# A nanobody against a Listeria SseB C-terminal domain protein

A phenylalanine on a short helix is the landmark of this binding site, with aliphatic side chains and charged residues around it. The target is the enhanced serine sensitivity protein SseB C-terminal domain-containing protein of Listeria monocytogenes, possibly a single domain of it. The binder is a 112-residue nanobody. All structures and binding effects here come from computation, not experiment.

Target sequence: FLEEEMLNIKSGEQLSIGLPENVPRLLENNLITYFEKNQKINSAYLLQILRRQRDKSLLLVVDFNGGEDEFQRMVRELEMSITTEDIFEVISLDTDFSKEITEGKTPIYNKQ

Starting nanobody: EVQLVESGGGLVQAGGSLRLSCVASGITVGRAILAWYRQPPGNERDWVATIVLDLTFYADSVKGRFTVSRDNAKNTLYLQMNSLEPEDTATYYCWDDVRRIWGQGTLVTVSS

This is the structural model for those sequences.
Amino acid sequence: FLEEEMLNIKSGEQLSIGLPENVPRLLENNLITYFEKNQKINSAYLLQILRRQRDKSLLLVVDFNGGEDEFQRMVRELEMSITTEDIFEVISLDTDFSKEITEGKTPIYNKQ
Amino acid sequence: EVQLVESGGGLVQAGGSLRLSCVASGITVGRAILAWYRQPPGNERDWVATIVLDLTFYADSVKGRFTVSRDNAKNTLYLQMNSLEPEDTATYYCWDDVRRIWGQGTLVTVSS
């Protein structure tokens, strides 16, 4: 589905990172449940890497208010909580790259 | 254990070209989110480029002159630098965005 649209656009350099069209409800619920329990998470973005390959490529970007050891523990806890697996990687919202790919996008979670 | 080792730095005249390498161990380069940063003398580290799967992202200051790429068989990340300017003088670092690991750096000096 998404791969077909990317193939119709252009090869290679037309690939991008954007909002996913379809997120399984179970994955979304599991993520939100975890985020609500971890007070160090201010917000999170679920993005999809749109590319020619048809691999599942969800990227979770987390605005995390904690140290590096705490972040790595959060990642491990997320991996144990998510059984459907389509998340490619989890990164922190603290680099130029992570800020560029989230700019102007709606997060899936904001701490109230 | 993840390790990143940069090489290929040196002295080059303005207008010249240079290719940097970052050999990785403990990760698969083709699946990683990897970046190049540079630290000019006496300054902070600046983002240069990021590669994730088939996607590449560049800082405005290097677009059109620098190309990030990888060789999955050699588990190596590359930075091809063309049309070098004295302002490109810096120590260049390889960075794994997920594991948050820096390489040791390789010095590039661009003479006028």
């Amino acid at each position: 589905f998404l791969e077909e649209e990317m193939l119709n656009i252009k090869s290679g350099e037309q690939l991008s990172i954007g909002l996913p069209e379809n997120v399984p409800r179970l994955l979304e619920n599991n993520l939100i449940t975890y985020f609500e329990k971890n007070q160090k998470i201010n917000s999170a973005y679920l993005l999809q890497i749109l590319r020619r390959q048809r691999d599942k490529s969800l990227l979770l970007v987390v605005d995390f208010n904690g140290g590096e050891d705490e972040f790595q523990r959060m990642v491990r806890e997320l991996e144990m909580s998510i059984t459907t697996e389509d998340i490619f990687e989890v990164i922190s919202l603290d680099t130029d790259f992570s800020k560029e790919i989230t700019e102007g996008k709606t997060p899936i979670y904001n701490k109230q | 254990e993840v390790q990143l080792v940069e090489s290929g730095g040196g002295l080059v005249q303005a207008g010249g070209s240079l290719r940097l390498s970052c050999v990785a161990s403990g990760i698969t380069v083709g699946r990683a989110i990897l970046a190049w940063y540079r630290q000019p003398p006496g300054n902070e580290r600046d983002w240069v480029a990021t590669i994730v799967l088939d996607l590449t992202f560049y800082a405005d200051s290097v677009k059109g002159r620098f190309t990030v790429s990888r060789d999955n068989a050699k588990n190596t990340l590359y930075l091809q630098m063309n049309s070098l300017e004295p302002e490109d003088t810096a120590t260049y670092y390889c960075w794994d965005d997920v594991r948050r690991i820096w390489g040791q750096g390789t010095l590039v000096t661009v003479s006028s």

Numbering runs sequentially along each chain, without an antibody scheme. At the outset, the nanobody's I33, T50 and F57 touch that phenylalanine, target F97. Each design makes substitutions in the nanobody and is compared with the parent sequence, the best one so far.

## The target's strand face

L53→F, in CDR2, is predicted to boost binding. The leucine rests against target I49 and F88, and the phenylalanine keeps those partners while also reaching target R51. An aromatic ring can lie along an arginine side chain, which may explain the gain. F53 enters the parent sequence.

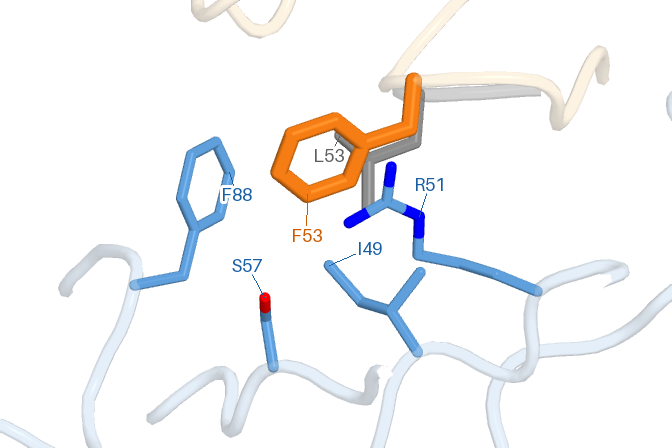
L53→F beside target I49, R51 and F88, with the old side chain in gray, the new one in orange and target residues in blue. Dashes in these pictures mark polar contacts in a single prediction; a bond that most other predictions lack is treated as absent in the text.

The pair I33→M + Y58→F is predicted to diminish binding. In CDR1, I33 touches target F88, E89 and F97, whereas methionine keeps F97 and trades the others for L59 and I91. In CDR2, Y58 grazes target E100, but phenylalanine finds no lasting partner. The nanobody also shifts on the target, and neither substitution can be blamed alone.

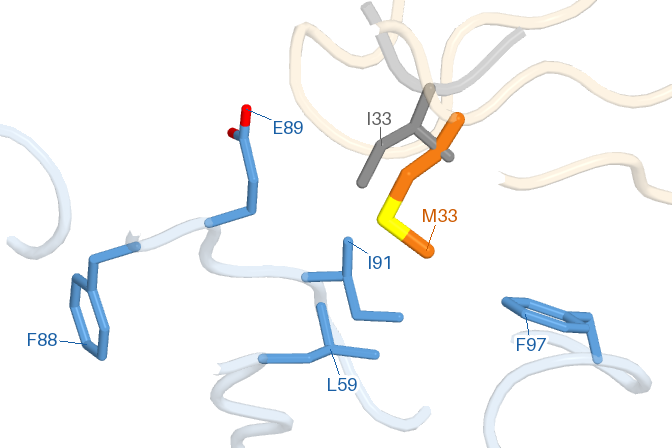
I33→M with target L59, F88, E89, I91 and F97.

## CDR3 and CDR1 at the flanks of the site

R100→L, in CDR3, is predicted to be damaging. The arginine forms salt bridges with target E68 and D94, while leucine merely leans on E68. Elsewhere, nanobody Y37 and D97 gain hydrogen bonds to target D96 and T95, respectively, and nanobody L55 loses target L15. The new bonds apparently cannot replace a positive charge between acidic residues.

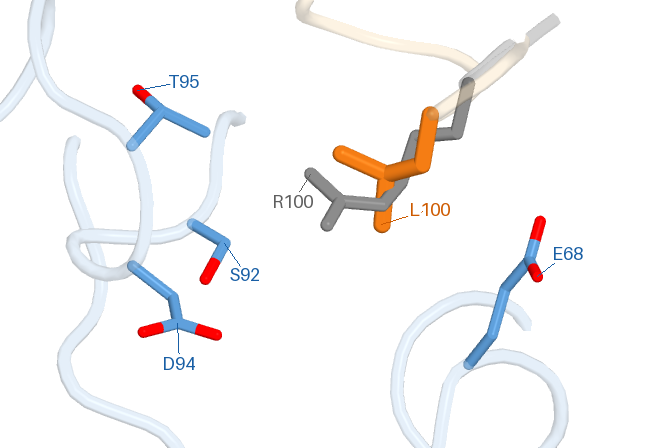
R100→L with target E68, S92, D94 and T95.

Predicted binding is diminished by R31→N in CDR1. The parent's arginine only brushes target F88 and E89, and the shorter asparagine makes no persistent contact. The nanobody adopts a different pose, a larger effect than those faint contacts can explain.

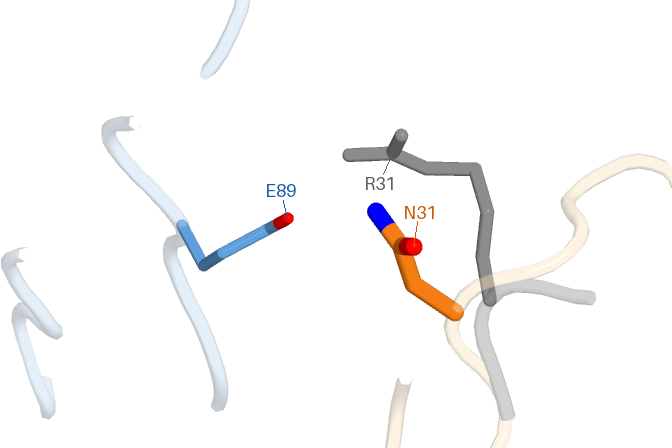
R31→N near target E89, with the old binder laid onto the new pose.

At the same position, R31→Y is predicted to be damaging. In place of the arginine's light contact with target F88 and E89, the tyrosine meets target E68 and Q72 on a helix. The pose is again different, so these contacts belong to another arrangement and do not add to the original interface.

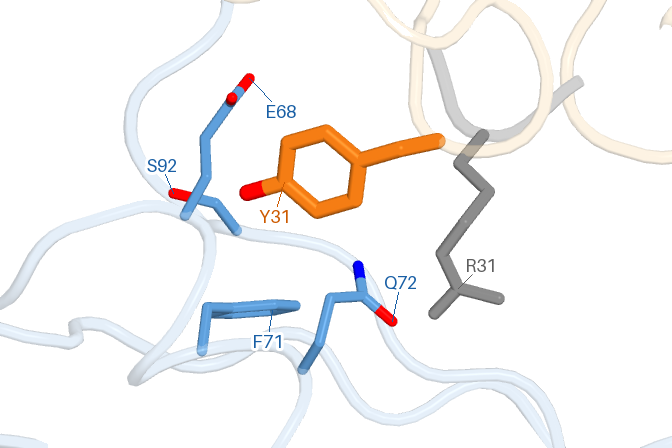
R31→Y with target E68, F71, Q72 and S92, the old binder laid onto the new pose.

## CDR2 and CDR3 around the hydrophobic center

F57→L, in CDR2, is predicted to be tolerated. The phenylalanine spans target I17, F97 and I101, and the smaller leucine retains only F97. Meanwhile, nanobody V52 settles against target I49 and F97, and nanobody Y37 hydrogen-bonds to target D96, perhaps making up the loss. With no net gain, the parent sequence keeps F57.

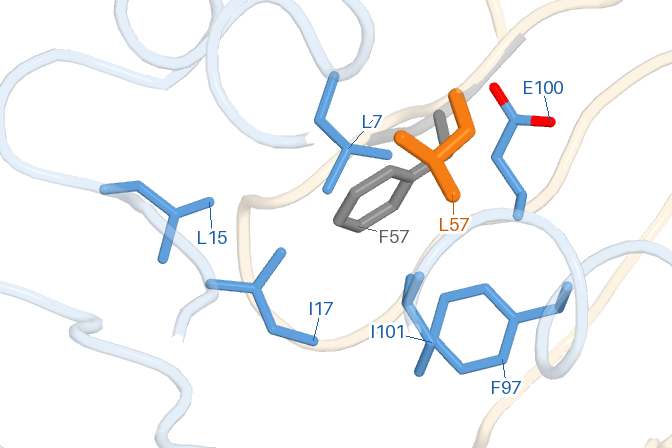
F57→L with target I17, F97, E100 and I101.

D54→E, also in CDR2, leaves predicted binding about the same. The aspartate lies at the edge of contact with target R52, while the longer glutamate touches target L15. Either acid seems acceptable here, and D54 stays.

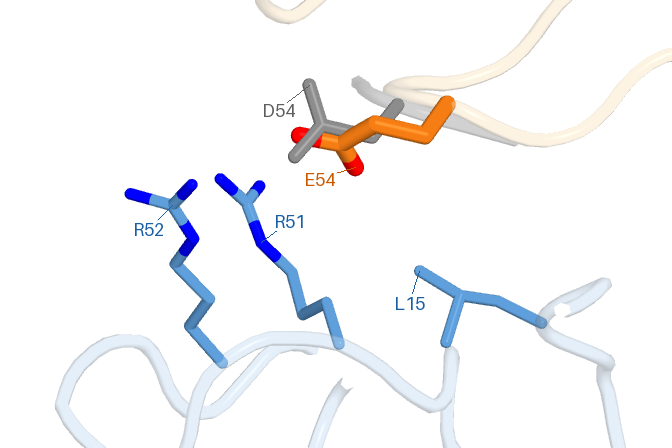
D54→E with target L15, R51 and R52.

The CDR3 substitution V98→N is predicted to diminish binding. Both side chains sit against target E89, so the contacts do not account for the decline. Possibly a branched nonpolar group fits this strand surface better than an amide, which is costly to remove from water.

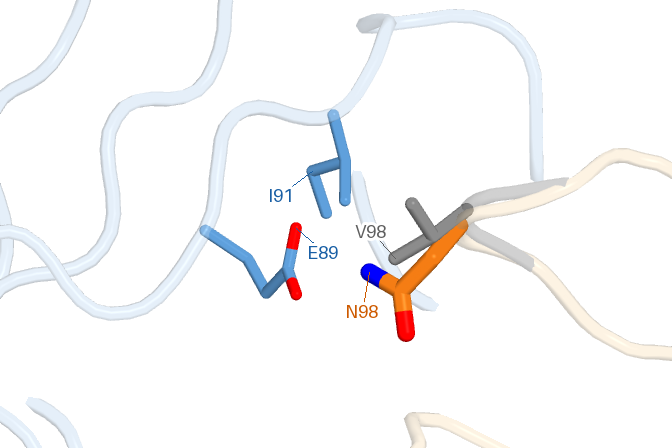
V98→N with target E89 and I91.

Together, V52→T + R100→Y are predicted to be severely damaging. In the parent, V52 of CDR2 lightly touches target I17, I49, F88 and F97, and R100 pairs with target E68 and D94. The design yields no reliable binding arrangement, so its contacts cannot be read. A hydroxyl in nonpolar surroundings and the missing charge are both plausible causes.

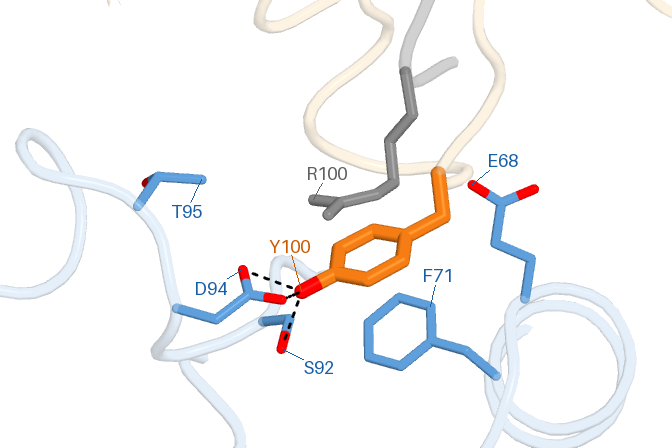
R100→Y with target E68, F71, D94 and T95.

L55→F, in CDR2, is predicted to diminish binding. The leucine lies along target L15, S16 and I17, and the phenylalanine keeps these and adds target I49. The pose shifts, however, so the extra contact may come at the expense of fit elsewhere.

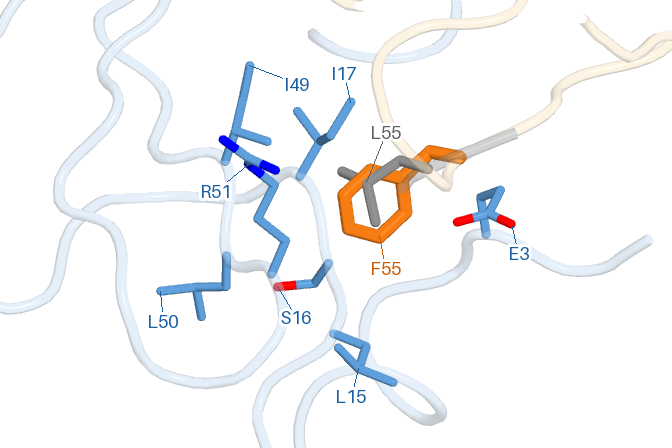
L55→F with target L15, S16, I17 and I49.

For D97→E, in CDR3, the prediction is a boost in binding. The aspartate only skims target I91, T95 and F97. Glutamate sits firmly against all of them and hydrogen-bonds to T95. The charge is unchanged, so the benefit probably comes from the reach of one more methylene. The parent sequence now carries F53 and E97.

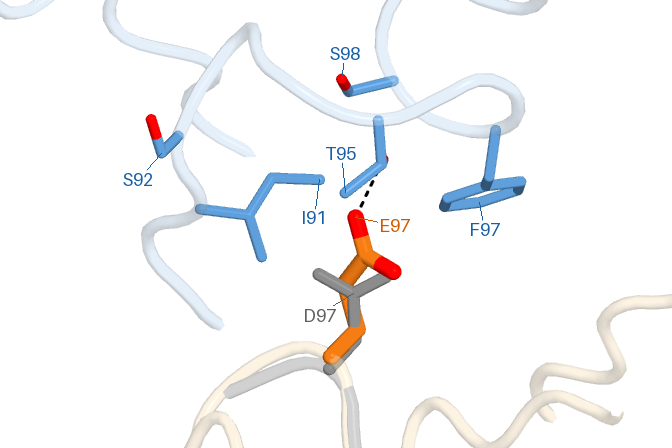
D97→E with target I91, T95 and F97.

## The surface from target S16 to R51

On this parent, L55→F is predicted to be tolerated, with no clear gain. Here the leucine touches target S16 and I17, and the ring adds L15 and I49, while nanobody D54 gains a salt bridge to target R52. The same substitution can thus fare differently as its surroundings change, though in neither setting does more contact mean better predicted binding. L55 is retained.

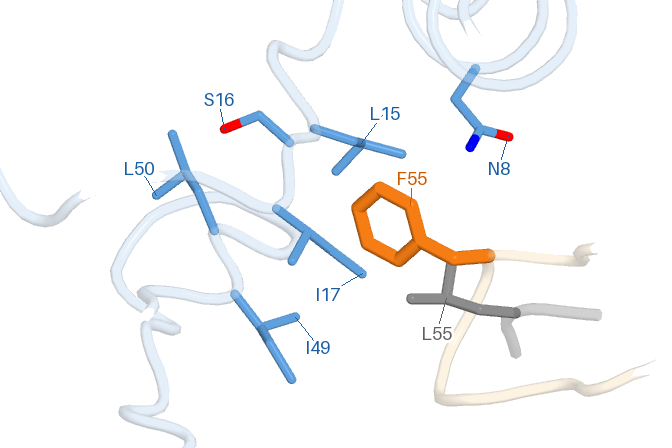
L55→F with target L15, S16, I17 and I49.

L55→F + W95→I is predicted to diminish binding sharply. F55 again extends the leucine's contacts to target L15 and I49. In CDR3, W95 just reaches target T95, and isoleucine has no stable contact. Nanobody E97 loses its packing against target I91 and T95, although nanobody I33 gains target E89. Because L55→F alone is neutral on this parent, W95→I is the likely cause. The tryptophan may support the loop that positions E97.

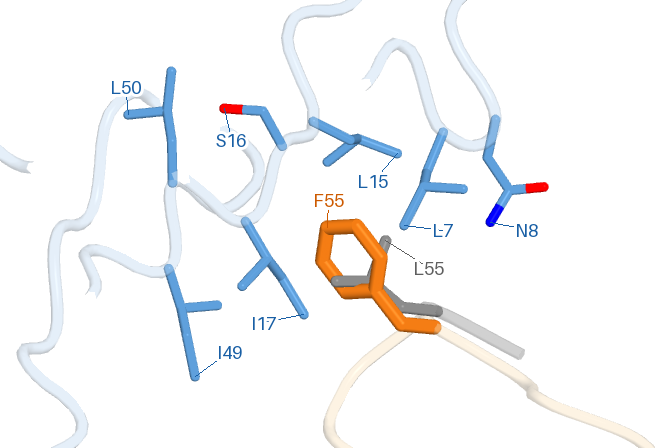
L55→F in the paired design, with target L15, S16, I17 and I49.

The combination F53→G + L55→E is predicted to be tolerated. Glycine gives up the ring's contacts with target I49 and F88 and hardly reaches R51. Glutamate loses the leucine's contact with target I17 but stays on S16 and hydrogen-bonds to its backbone. Nanobody R31 gains a salt bridge to target D55, nanobody V52 meets target I17, and nanobody I33 moves from target F88 to L59. These contacts may offset the lost packing, so the ring at 53 appears replaceable. The parent sequence is unchanged.

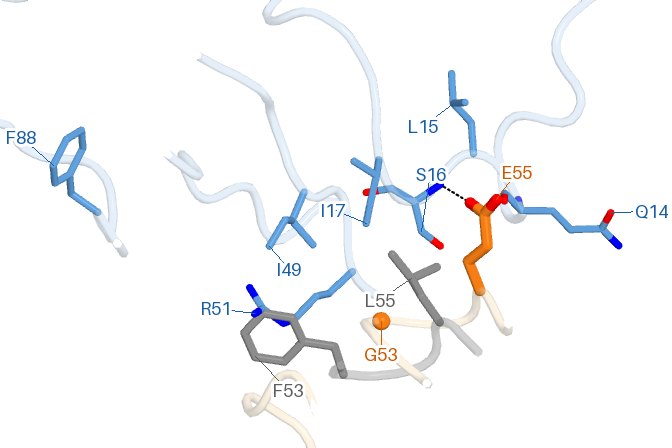
F53→G + L55→E with target S16, I17, I49, R51 and F88.

R31→W + F53→E is predicted to be advantageous. Where R31 only grazes target F88, tryptophan lies against target R51, D55 and I87 and makes a backbone hydrogen bond to R51. E53 gives up the ring's contacts with target I49 and F88 but forms a salt bridge with R51.

Nearby, nanobody D54 pairs with target R52 and nanobody V52 meets target I49. Nanobody I33 exchanges target F88 for L59, and nanobody F57 loses target I17. A broad ring and an acid converging on one arginine make chemical sense, but their separate contributions are unknown. Both substitutions join E97 in the parent sequence.

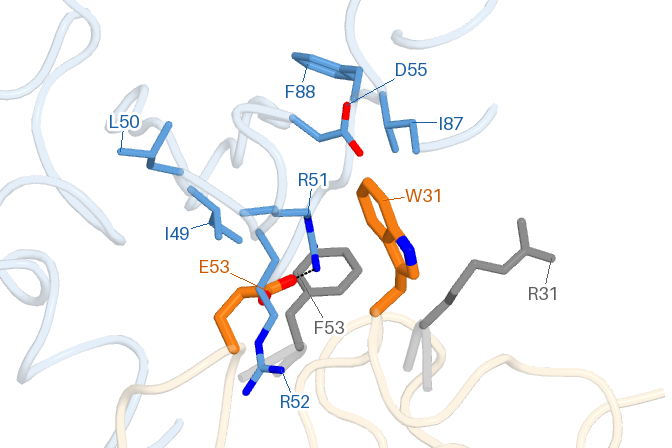
R31→W + F53→E with target R51, R52, D55, I87 and F88.

## The acidic patch beside CDR3

R100→Q is predicted to be highly damaging. In this parent, the arginine lies against target E68 and F71 and forms salt bridges with E68 and D94. Glutamine still touches E68 and hydrogen-bonds to target Q72, but it has no charge to offer. Since leucine also falls short here, the positive charge is probably what matters.

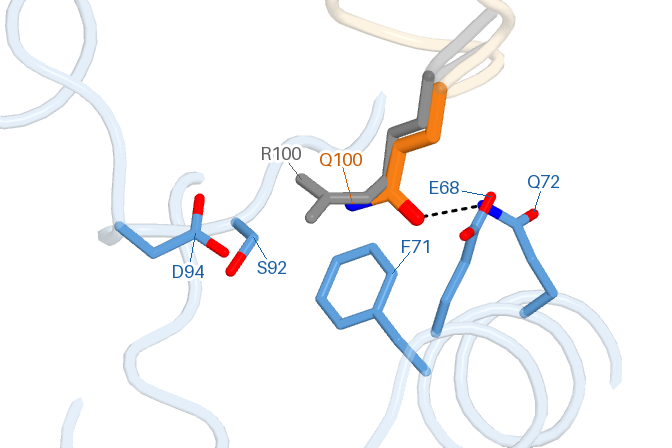
R100→Q with target E68, F71, Q72 and D94.

## The whole interface

The best design overall carries R31→W + L53→E + D97→E relative to the start. It is predicted to bind far better than the starting nanobody, and its interface is modelled with confidence.

Final nanobody: EVQLVESGGGLVQAGGSLRLSCVASGITVGWAILAWYRQPPGNERDWVATIVEDLTFYADSVKGRFTVSRDNAKNTLYLQMNSLEPEDTATYYCWDEVRRIWGQGTLVTVSS

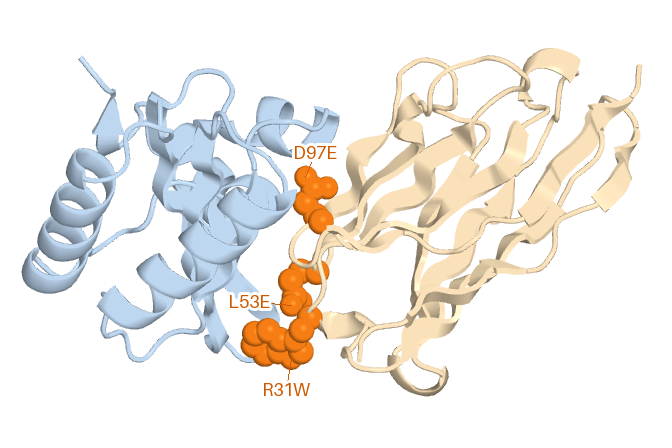
The final complex, with the target in pale blue, the binder in pale orange and side chains that differ from the start as orange spheres.

The predictions favor a largely nonpolar center with matched charges on either side. Nanobody I33, T50, V52 and F57 gather around target F97, with leucine also tolerated at 57, and framework W47 rests on target D96. In CDR3, they favor the longer acid E97 reaching target T95, valine at 98 over target E89 and I91, and W95 as a probable support for the loop.

On the acidic side, the predictions favor arginine at nanobody position 100, facing target E68 and D94. On the basic side, they favor nanobody W31 and E53 together against target R51, with nanobody D54 beside target R52. Nanobody position 55, along target S16 and I17, gains nothing from a ring in place of leucine.

The changes to avoid, by these predictions, are a neutral residue at nanobody position 100, isoleucine at 95, asparagine at 98, asparagine or tyrosine alone at 31, and the pair I33→M + Y58→F. Added contacts deserve caution whenever they come with a displaced nanobody.